Substitutions in a 74-residue minibinder against a bacterial dihydrofolate reductase

The target is a dihydrofolate reductase from Bacteria candidate phyla, and the sequence shown may be one domain of it.

Target sequence: MEKPIISLVVAMSKQTRAIGKDNDLLWKIPRDLKHFKDVTLGHPMIMGRATFDSIGRVLPNRTSIVITRNKEWRHEGVLVCHSLEEALEKAKELDTEEITIIGGGEIFTLALPYVTRIYLTLVDENIDGDVYFPAYDAQLFTETQRTEFEHDGVDVAIITLDKVTSCELPSNE

Starting minibinder sequence: MERRRFLLRLLFAFAEYTDSDNEEEMRRDFEEFLREVGPELGFSERERELIFALFFGGANREEFREAFEELLRR

Structure prediction before any mutation:
Amino acid sequence: MEKPIISLVVAMSKQTRAIGKDNDLLWKIPRDLKHFKDVTLGHPMIMGRATFDSIGRVLPNRTSIVITRNKEWRHEGVLVCHSLEEALEKAKELDTEEITIIGGGEIFTLALPYVTRIYLTLVDENIDGDVYFPAYDAQLFTETQRTEFEHDGVDVAIITLDKVTSCELPSNE
Amino acid sequence: MERRRFLLRLLFAFAEYTDSDNEEEMRRDFEEFLREVGPELGFSERERELIFALFFGGANREEFREAFEELLRR
Repeated sequence: MEKPIISLVVAMSKQTRAIGKDNDLLWKIPRDLKHFKDVTLGHPMIMGRATFDSIGRVLPNRTSIVITRNKEWRHEGVLVCHSLEEALEKAKELDTEEITIIGGGEIFTLALPYVTRIYLTLVDENIDGDVYFPAYDAQLFTETQRTEFEHDGVDVAIITLDKVTSCELPSNE
Repeated sequence: MERRRFLLRLLFAFAEYTDSDNEEEMRRDFEEFLREVGPELGFSERERELIFALFFGGANREEFREAFEELLRR
């Protein structure tokens, strides 16, 4: 099996790193959700049961893989797994190019050690929450793409972060 | 209940509907989307206007919270 990109899709406050409050998204930015569609389309999506319930349906043209502790939980059209490692193995059987992690916060925490790409949306709004994006070693990632726009008076940046593959190429130069 | 999930579900459906990356085109697409889907979901014209303002501006956070909570408590 080839090693696919394992990407994570998240939107957070630039100032606080908050990603949610009271089981609700902090922002409802249509252009960000369009970005979500664009980066997940054609790829497996790994998510927790709460995230699947929030989406409320199987999104078309993407395989939904749901991690839950409930061994009897089933949903038509969903691949059910009981650990992140199991979900990653199933996803790799489906896609040699890219596997996406879409949340929530508990799943992000578990997935970060495996992640090689972060699709990060930064919202320039100082808002607290009760779920925050977990700490990670930002020096392991470099910004490879950025799009900036304004939504409802708020500045938004959509950023692609790729894991540094080492500046020392295998050549002895 | 289901009010939070409803708004998120609506936005996910819109993301599947639109091909636009331009803010102005997305505003037009969303208004058209709500016109097509809103009646099927039982929304009045006023409710569609509130939902539009929620996602594309015009309502501050306090107006949004108060009006939206009232809309979904029915």

Structures and outcomes alike are computed, not measured: each verdict on binding is a prediction that rests on scoring a modeled interface.

Step 1 combines R4N, R9Y and E16Y, all on the binder's first helix, and is predicted to impair binding. In the parent sequence, here the starting design, R4 forms a salt bridge with target D24. R9 hydrogen-bonds to the backbone of D53 and packs against I55 and G56, while E16 pairs with R62 and lies against K37 and P60. The variant has no reliably modeled pose, so its new contacts cannot be read. A likely factor is the loss of three charged side chains, two of them in salt bridges. The parent sequence stays as it was.

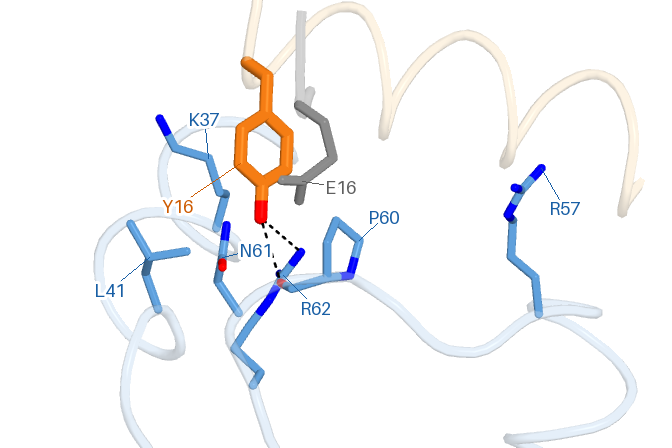
Close-up of E16Y, with the old side chain in gray, the new one in orange and target residues, including K37, R57, P60 and R62, in blue. The close-ups each come from a single predicted structure, whose polar contacts are dashed; only those that persist from model to model count as bonds in the text.

Step 2 tests F12Y, E16Y, S20W and D21Y together, and the calculation disfavors the set. In the parent sequence, F12 packs against target L33, F36, I55 and L59. S20, in the loop after the first helix, makes only slight contact with K34, and its neighbor D21 forms a salt bridge with that same lysine. Again the pose is too uncertain to show what replaces these contacts. Losing the negative charges of E16 and D21, which face target R62 and K34, probably contributes, but the four substitutions cannot be separated. None is kept.

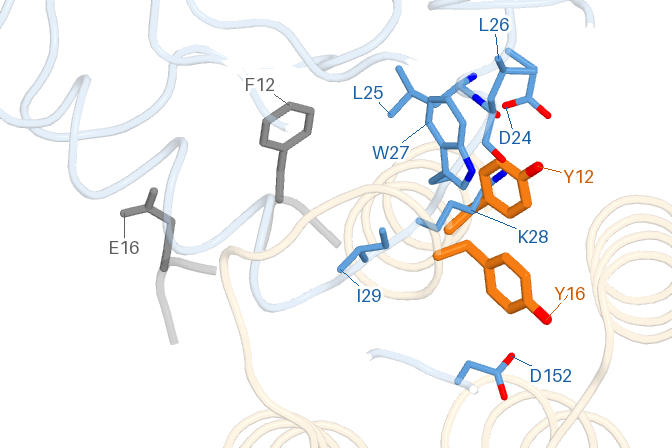
Close-up of E16Y and F12Y, with the variant laid onto the earlier design's pose and target residues including D24, L25, K28 and D152 drawn.

Step 3 brings R9Q, F12Y and M26L, a set that is predicted to improve binding. Q9 still packs against target I55 and G56, though the hydrogen bond from R9 to the D53 backbone is gone. Y12 keeps L33, F36 and I55 but loses L59, and L26, on the second helix, keeps R31 but loses P30. Elsewhere, T18 gains a backbone hydrogen bond to K37, and D19 gains a salt bridge with it. These gains near K37 may outweigh the small losses, though no single substitution can be credited. All three carry forward into the parent sequence.

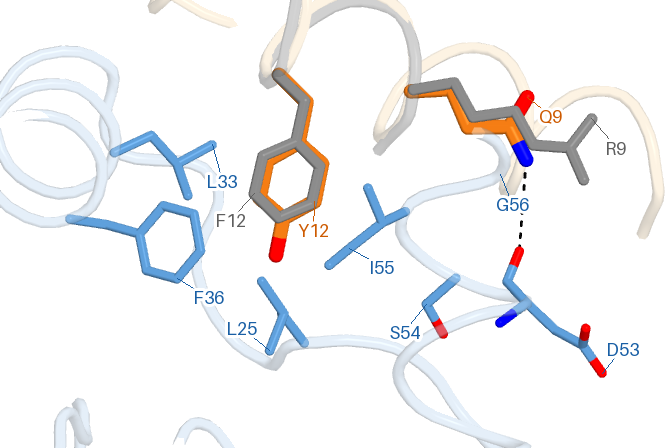
Close-up of F12Y and R9Q, with target residues including L33, F36, D53, I55 and G56 drawn.

Step 4 is a single substitution on the third helix, F56R, and it is expected to reduce affinity greatly. F56 packs against target P30 and H151 in the parent sequence. The arginine variant has no dependable pose, so its own contacts are unknown. The probable reason is that a charged side chain replaces a nonpolar aromatic one where the contacts are mainly by packing. F56 is retained.

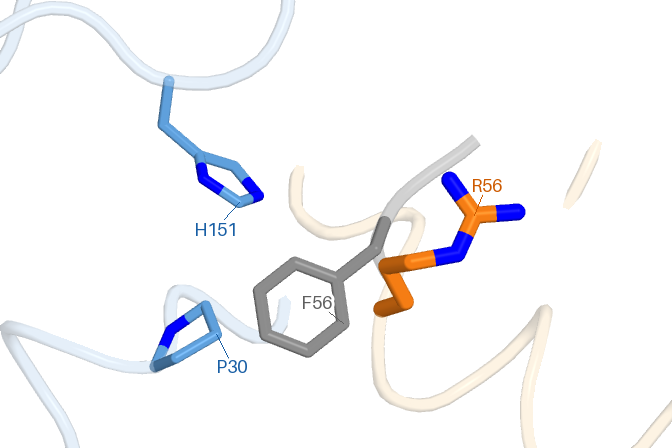
Close-up of F56R, with target residues P30 and H151 drawn.

In step 5, L8T is made alone on the first helix, and the calculation favors it. L8 packs against target L25 and K28; T8 keeps L25 and adds a hydrogen bond to D24. Nearby, R5 gains a hydrogen bond to the backbone of N23, L7 packs against K28 and F55 against P30, while R4 loses its salt bridge with D24. A small polar side chain plausibly suits this spot beside an aspartate better than a purely greasy one. T8 joins the parent sequence.

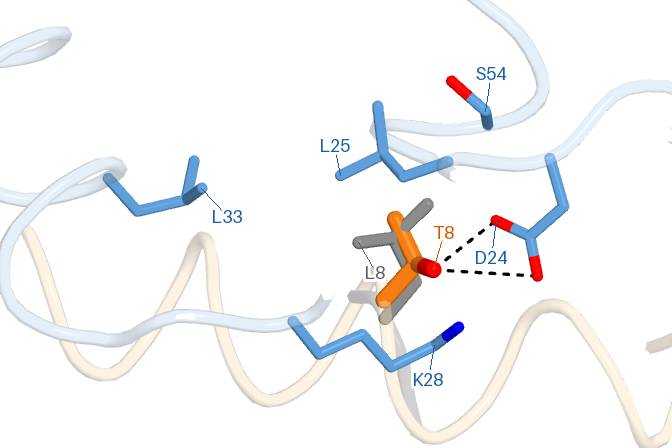
Close-up of L8T, with target residues D24, L25, K28, L33 and S54 drawn.

Step 6 pairs A13E with F30M and is expected to enhance affinity. On the first helix, A13 has only marginal contact with target R57, whereas E13 forms a salt bridge with it. F30, on the second helix, has no steady target contact, and M30 touches P30 only lightly. The new pairing of opposite charges at position 13 is the more visible change, but the two substitutions are not tested apart. Both are carried forward.

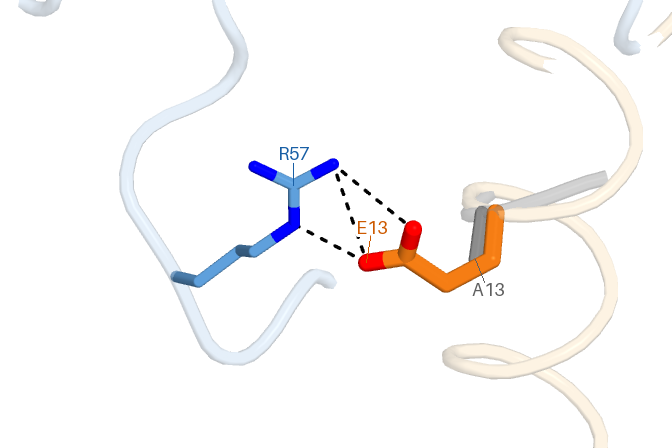
Close-up of A13E, with target residue R57 drawn.

Step 7 applies E13S, D19N, F56M and R61Y, and is predicted to leave binding about the same. S13 gives up the salt bridge with target R57, and Y61, on the fourth helix, gives up the one that R61 makes with D152. N19 keeps the slight contacts of D19 with K34 and K37. M56 still packs against P30 but not H151, and E23 loses its hydrogen bond to H151, while E16 gains packing on L59. Methionine is nonpolar like phenylalanine, which may be why it is tolerated here. The parent sequence is unchanged.

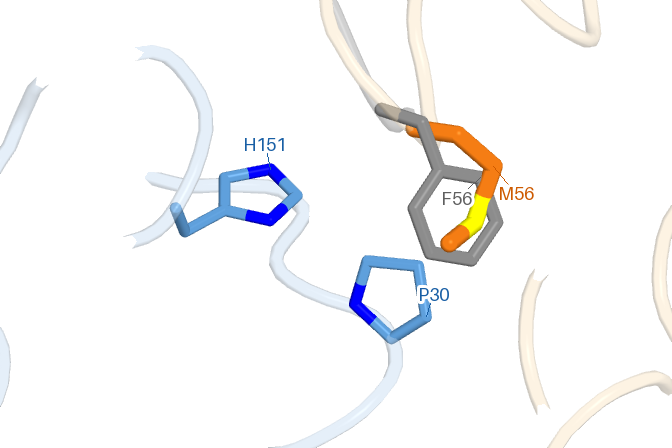
Close-up of F56M, with target residues P30 and H151 drawn.

Step 8 joins N22Q, in the loop, to L54V, on the third helix, and is predicted to impair binding severely. The contacts do not explain so large an effect: N22 only grazes target R31, L54 has no steady contact, and the variant's pose is not trustworthy. Neither substitution is adopted.

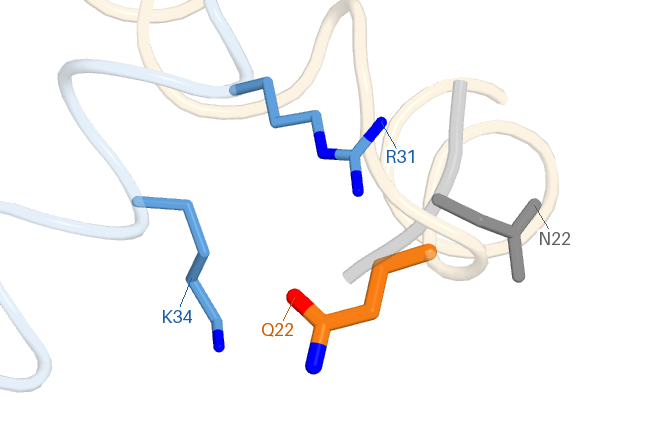
Close-up of N22Q, with the variant laid onto the earlier design's pose and target residues R31 and K34 drawn.

With D21P, F55S and F56M, step 9 is disfavored by the calculation. P21 loses both the salt bridge with target K34 and the backbone hydrogen bond to R31, keeping only a light touch on R31. S55 retains the backbone hydrogen bond to H151 but no longer packs against K28, and M56 keeps P30 while losing H151. E16 also loses its backbone hydrogen bond to K37, despite new contacts from T8, E13 and D19. Serine is probably too small to replace the phenylalanine surface at position 55, though D21P may matter as much. The parent sequence remains in place.

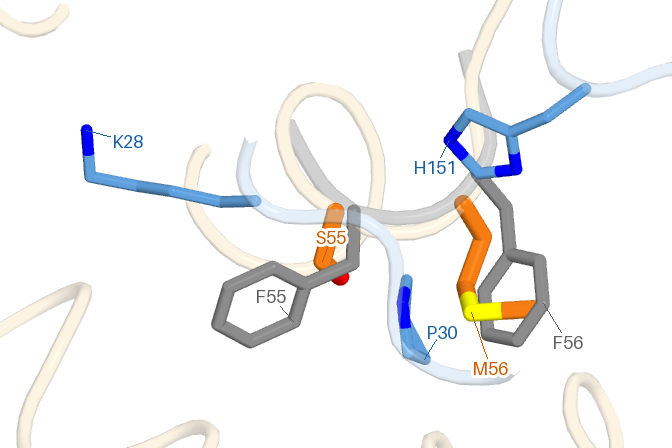
Close-up of F55S and F56M, with target residues K28, P30 and H151 drawn.

Step 10, the lone substitution A53S on the third helix, makes no clear difference to predicted binding. Neither A53 nor S53 has a steady contact with the target, which fits a neutral result. A53 stays.

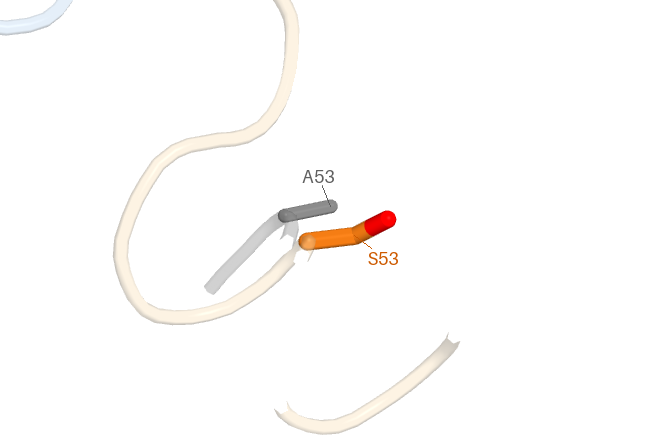
Close-up of A53S, with no target residue close enough to be drawn.

Step 11 introduces three aromatic residues, E13Y, F14W and L54Y, and comes out level with the parent sequence in the calculation. Y13 packs against target R57 in place of the salt bridge, W14 keeps the packing of F14 on P30, and Y54 gains packing on K28. D19, S20 and L26 also gain contacts with K37 or K34. In exchange, D21 loses its backbone hydrogen bond to R31, and E23 and F55 lose theirs to H151. Gains and losses may roughly cancel. The substitutions are not carried forward.

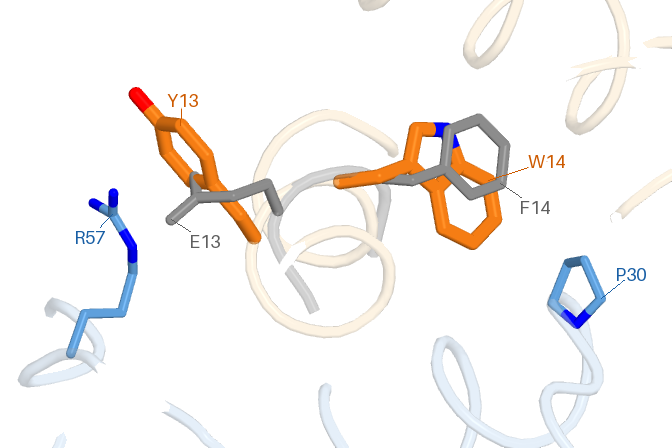
Close-up of E13Y and F14W, with target residues P30 and R57 drawn.

Step 12 combines R5K, Y12A, L26E and L54D, and a large loss of affinity is expected. R5 sits lightly among target N23, D24, D53 and S54, Y12 packs against L33, F36 and I55, and L26 packs against R31; L54 has no steady contact. No reliable pose shows what follows. Cutting Y12 down to alanine removes a large aromatic surface and is a plausible contributor, but the blame cannot be assigned. The parent sequence is kept.

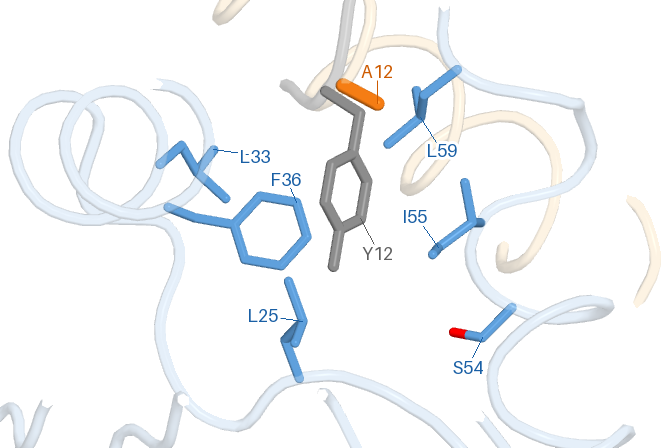
Close-up of Y12A, with target residues including L33, F36, I55 and L59 drawn.

T18Y, made alone in step 13, is predicted to impair binding severely. In the loop after the first helix, T18 packs against target K34 and its backbone hydrogen-bonds to K37. The tyrosine variant cannot be placed with confidence. Its much larger side chain may simply not fit where threonine does. T18 stays.

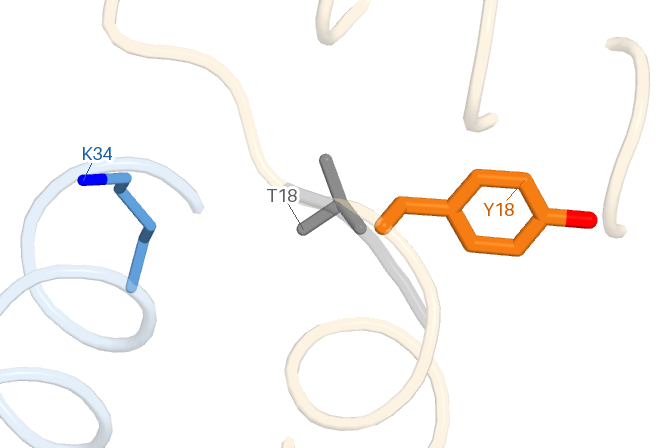
Close-up of T18Y, with target residue K34 drawn.

Step 14 makes L11F, D21G and L26I, and the calculation strongly disfavors them as a set. F11 keeps the packing of L11 on target K28, P30 and L33 and even adds I29, while I26 still packs against R31. G21, however, loses the salt bridge with K34 and the backbone hydrogen bond to R31. L7, Q9 and E16 each lose a contact as well, with K28, I55 and K37 respectively. The missing negative charge at position 21 may contribute, but the contacts do not settle which substitution matters most. None is retained.

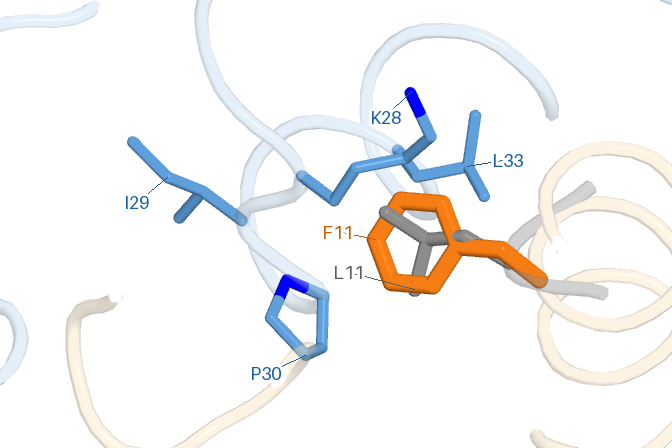
Close-up of L11F, with target residues K28, I29, P30 and L33 drawn.

Step 15 changes only R61S, on the fourth helix, and predicted binding stays about the same. R61 forms a salt bridge with target D152, and S61 makes no steady contact at all. This suggests that the charge pair adds little to the modeled interface. R61 is kept.

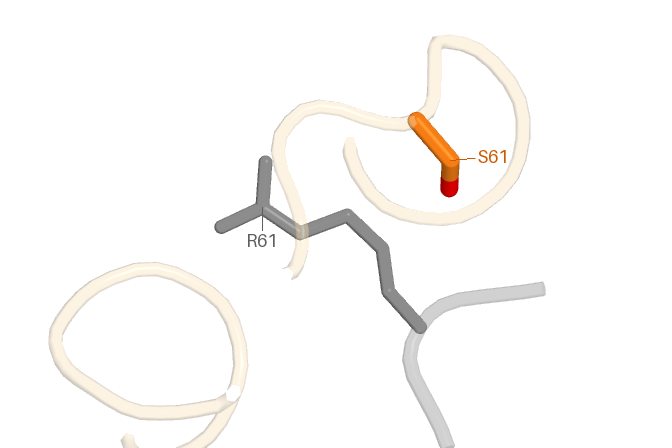
Close-up of R61S, with the old binder laid onto the new pose and no target residue close enough to be drawn.

Step 16 sets R3W, S20A, L54F and F55Y together, and is predicted to improve binding. W3, like R3, has no steady target contact. A20 gains a backbone hydrogen bond to K34, and F54 packs against K28, where L54 has no lasting contact. Y55 keeps K28 and the backbone hydrogen bond to H151, and also packs against P30. The added aromatic surface on the third helix is a likely contributor, though the set is not split. All four enter the parent sequence.

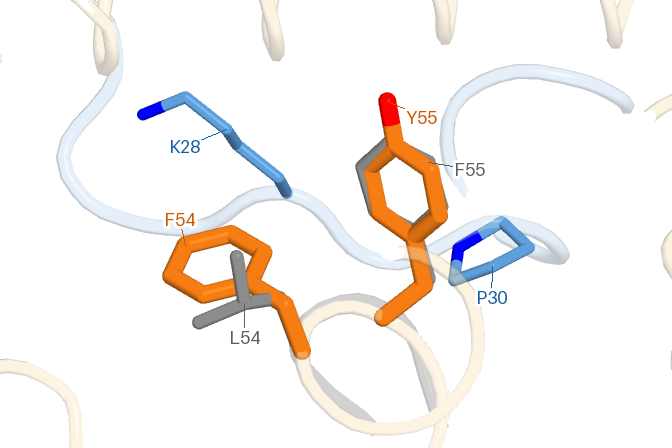
Close-up of F55Y and L54F, with target residues K28 and P30 drawn.

The sequence after step 16 is the overall best, and its predicted binding is far better than that of the starting design.

Best minibinder sequence: MEWRRFLTQLLYEFAEYTDADNEEELRRDMEEFLREVGPELGFSERERELIFAFYFGGANREEFREAFEELLRR

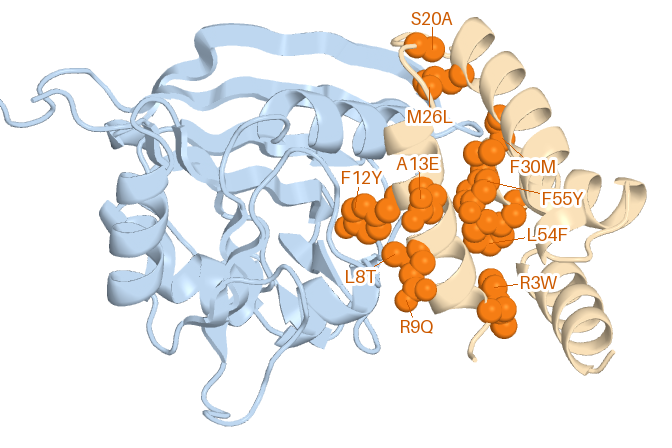
The whole final complex, with the target in pale blue, the binder in pale orange and the side chains that differ from the start as orange spheres.

Taken together, the predictions favor a binder whose first helix lays nonpolar and aromatic side chains over target P30, L33, F36 and I55. Leucine at 11, tyrosine at 12 and phenylalanine at 14 fill this role; tryptophan at 14 appears tolerable. Position 8 favors a small polar residue near D24, the clearest gain because L8T is tested alone. Position 9 accepts glutamine, while tyrosine there appears only in a disfavored set. Glutamate suits position 16, near K37 and R62, and both sets with tyrosine there are disfavored.

In the loop, position 18 calls for a small residue such as threonine, since tyrosine alone is strongly disfavored. Aspartate at 21 is the safer choice beside K34: tyrosine, proline and glycine all occur in disfavored sets, although never alone. Leucine at 26 packs against R31, and the sets that replace it with glutamate or isoleucine do poorly.

The third helix should present aromatic surface to K28, P30 and H151 through positions 54, 55 and 56. Position 56 should stay nonpolar: arginine alone is strongly disfavored, while methionine appears in one neutral set and one disfavored one. Salt bridges at the rim look less decisive. The one from R61 to D152 can go without predicted cost, and the one from E13 to R57 is lost in two neutral sets, though it arrives in a favored one. What the predictions advise against, then, is charge in the packed third-helix surface, bulk at position 18, and trading away the acidic residues that face the target's lysines and arginines at positions 16 and 21.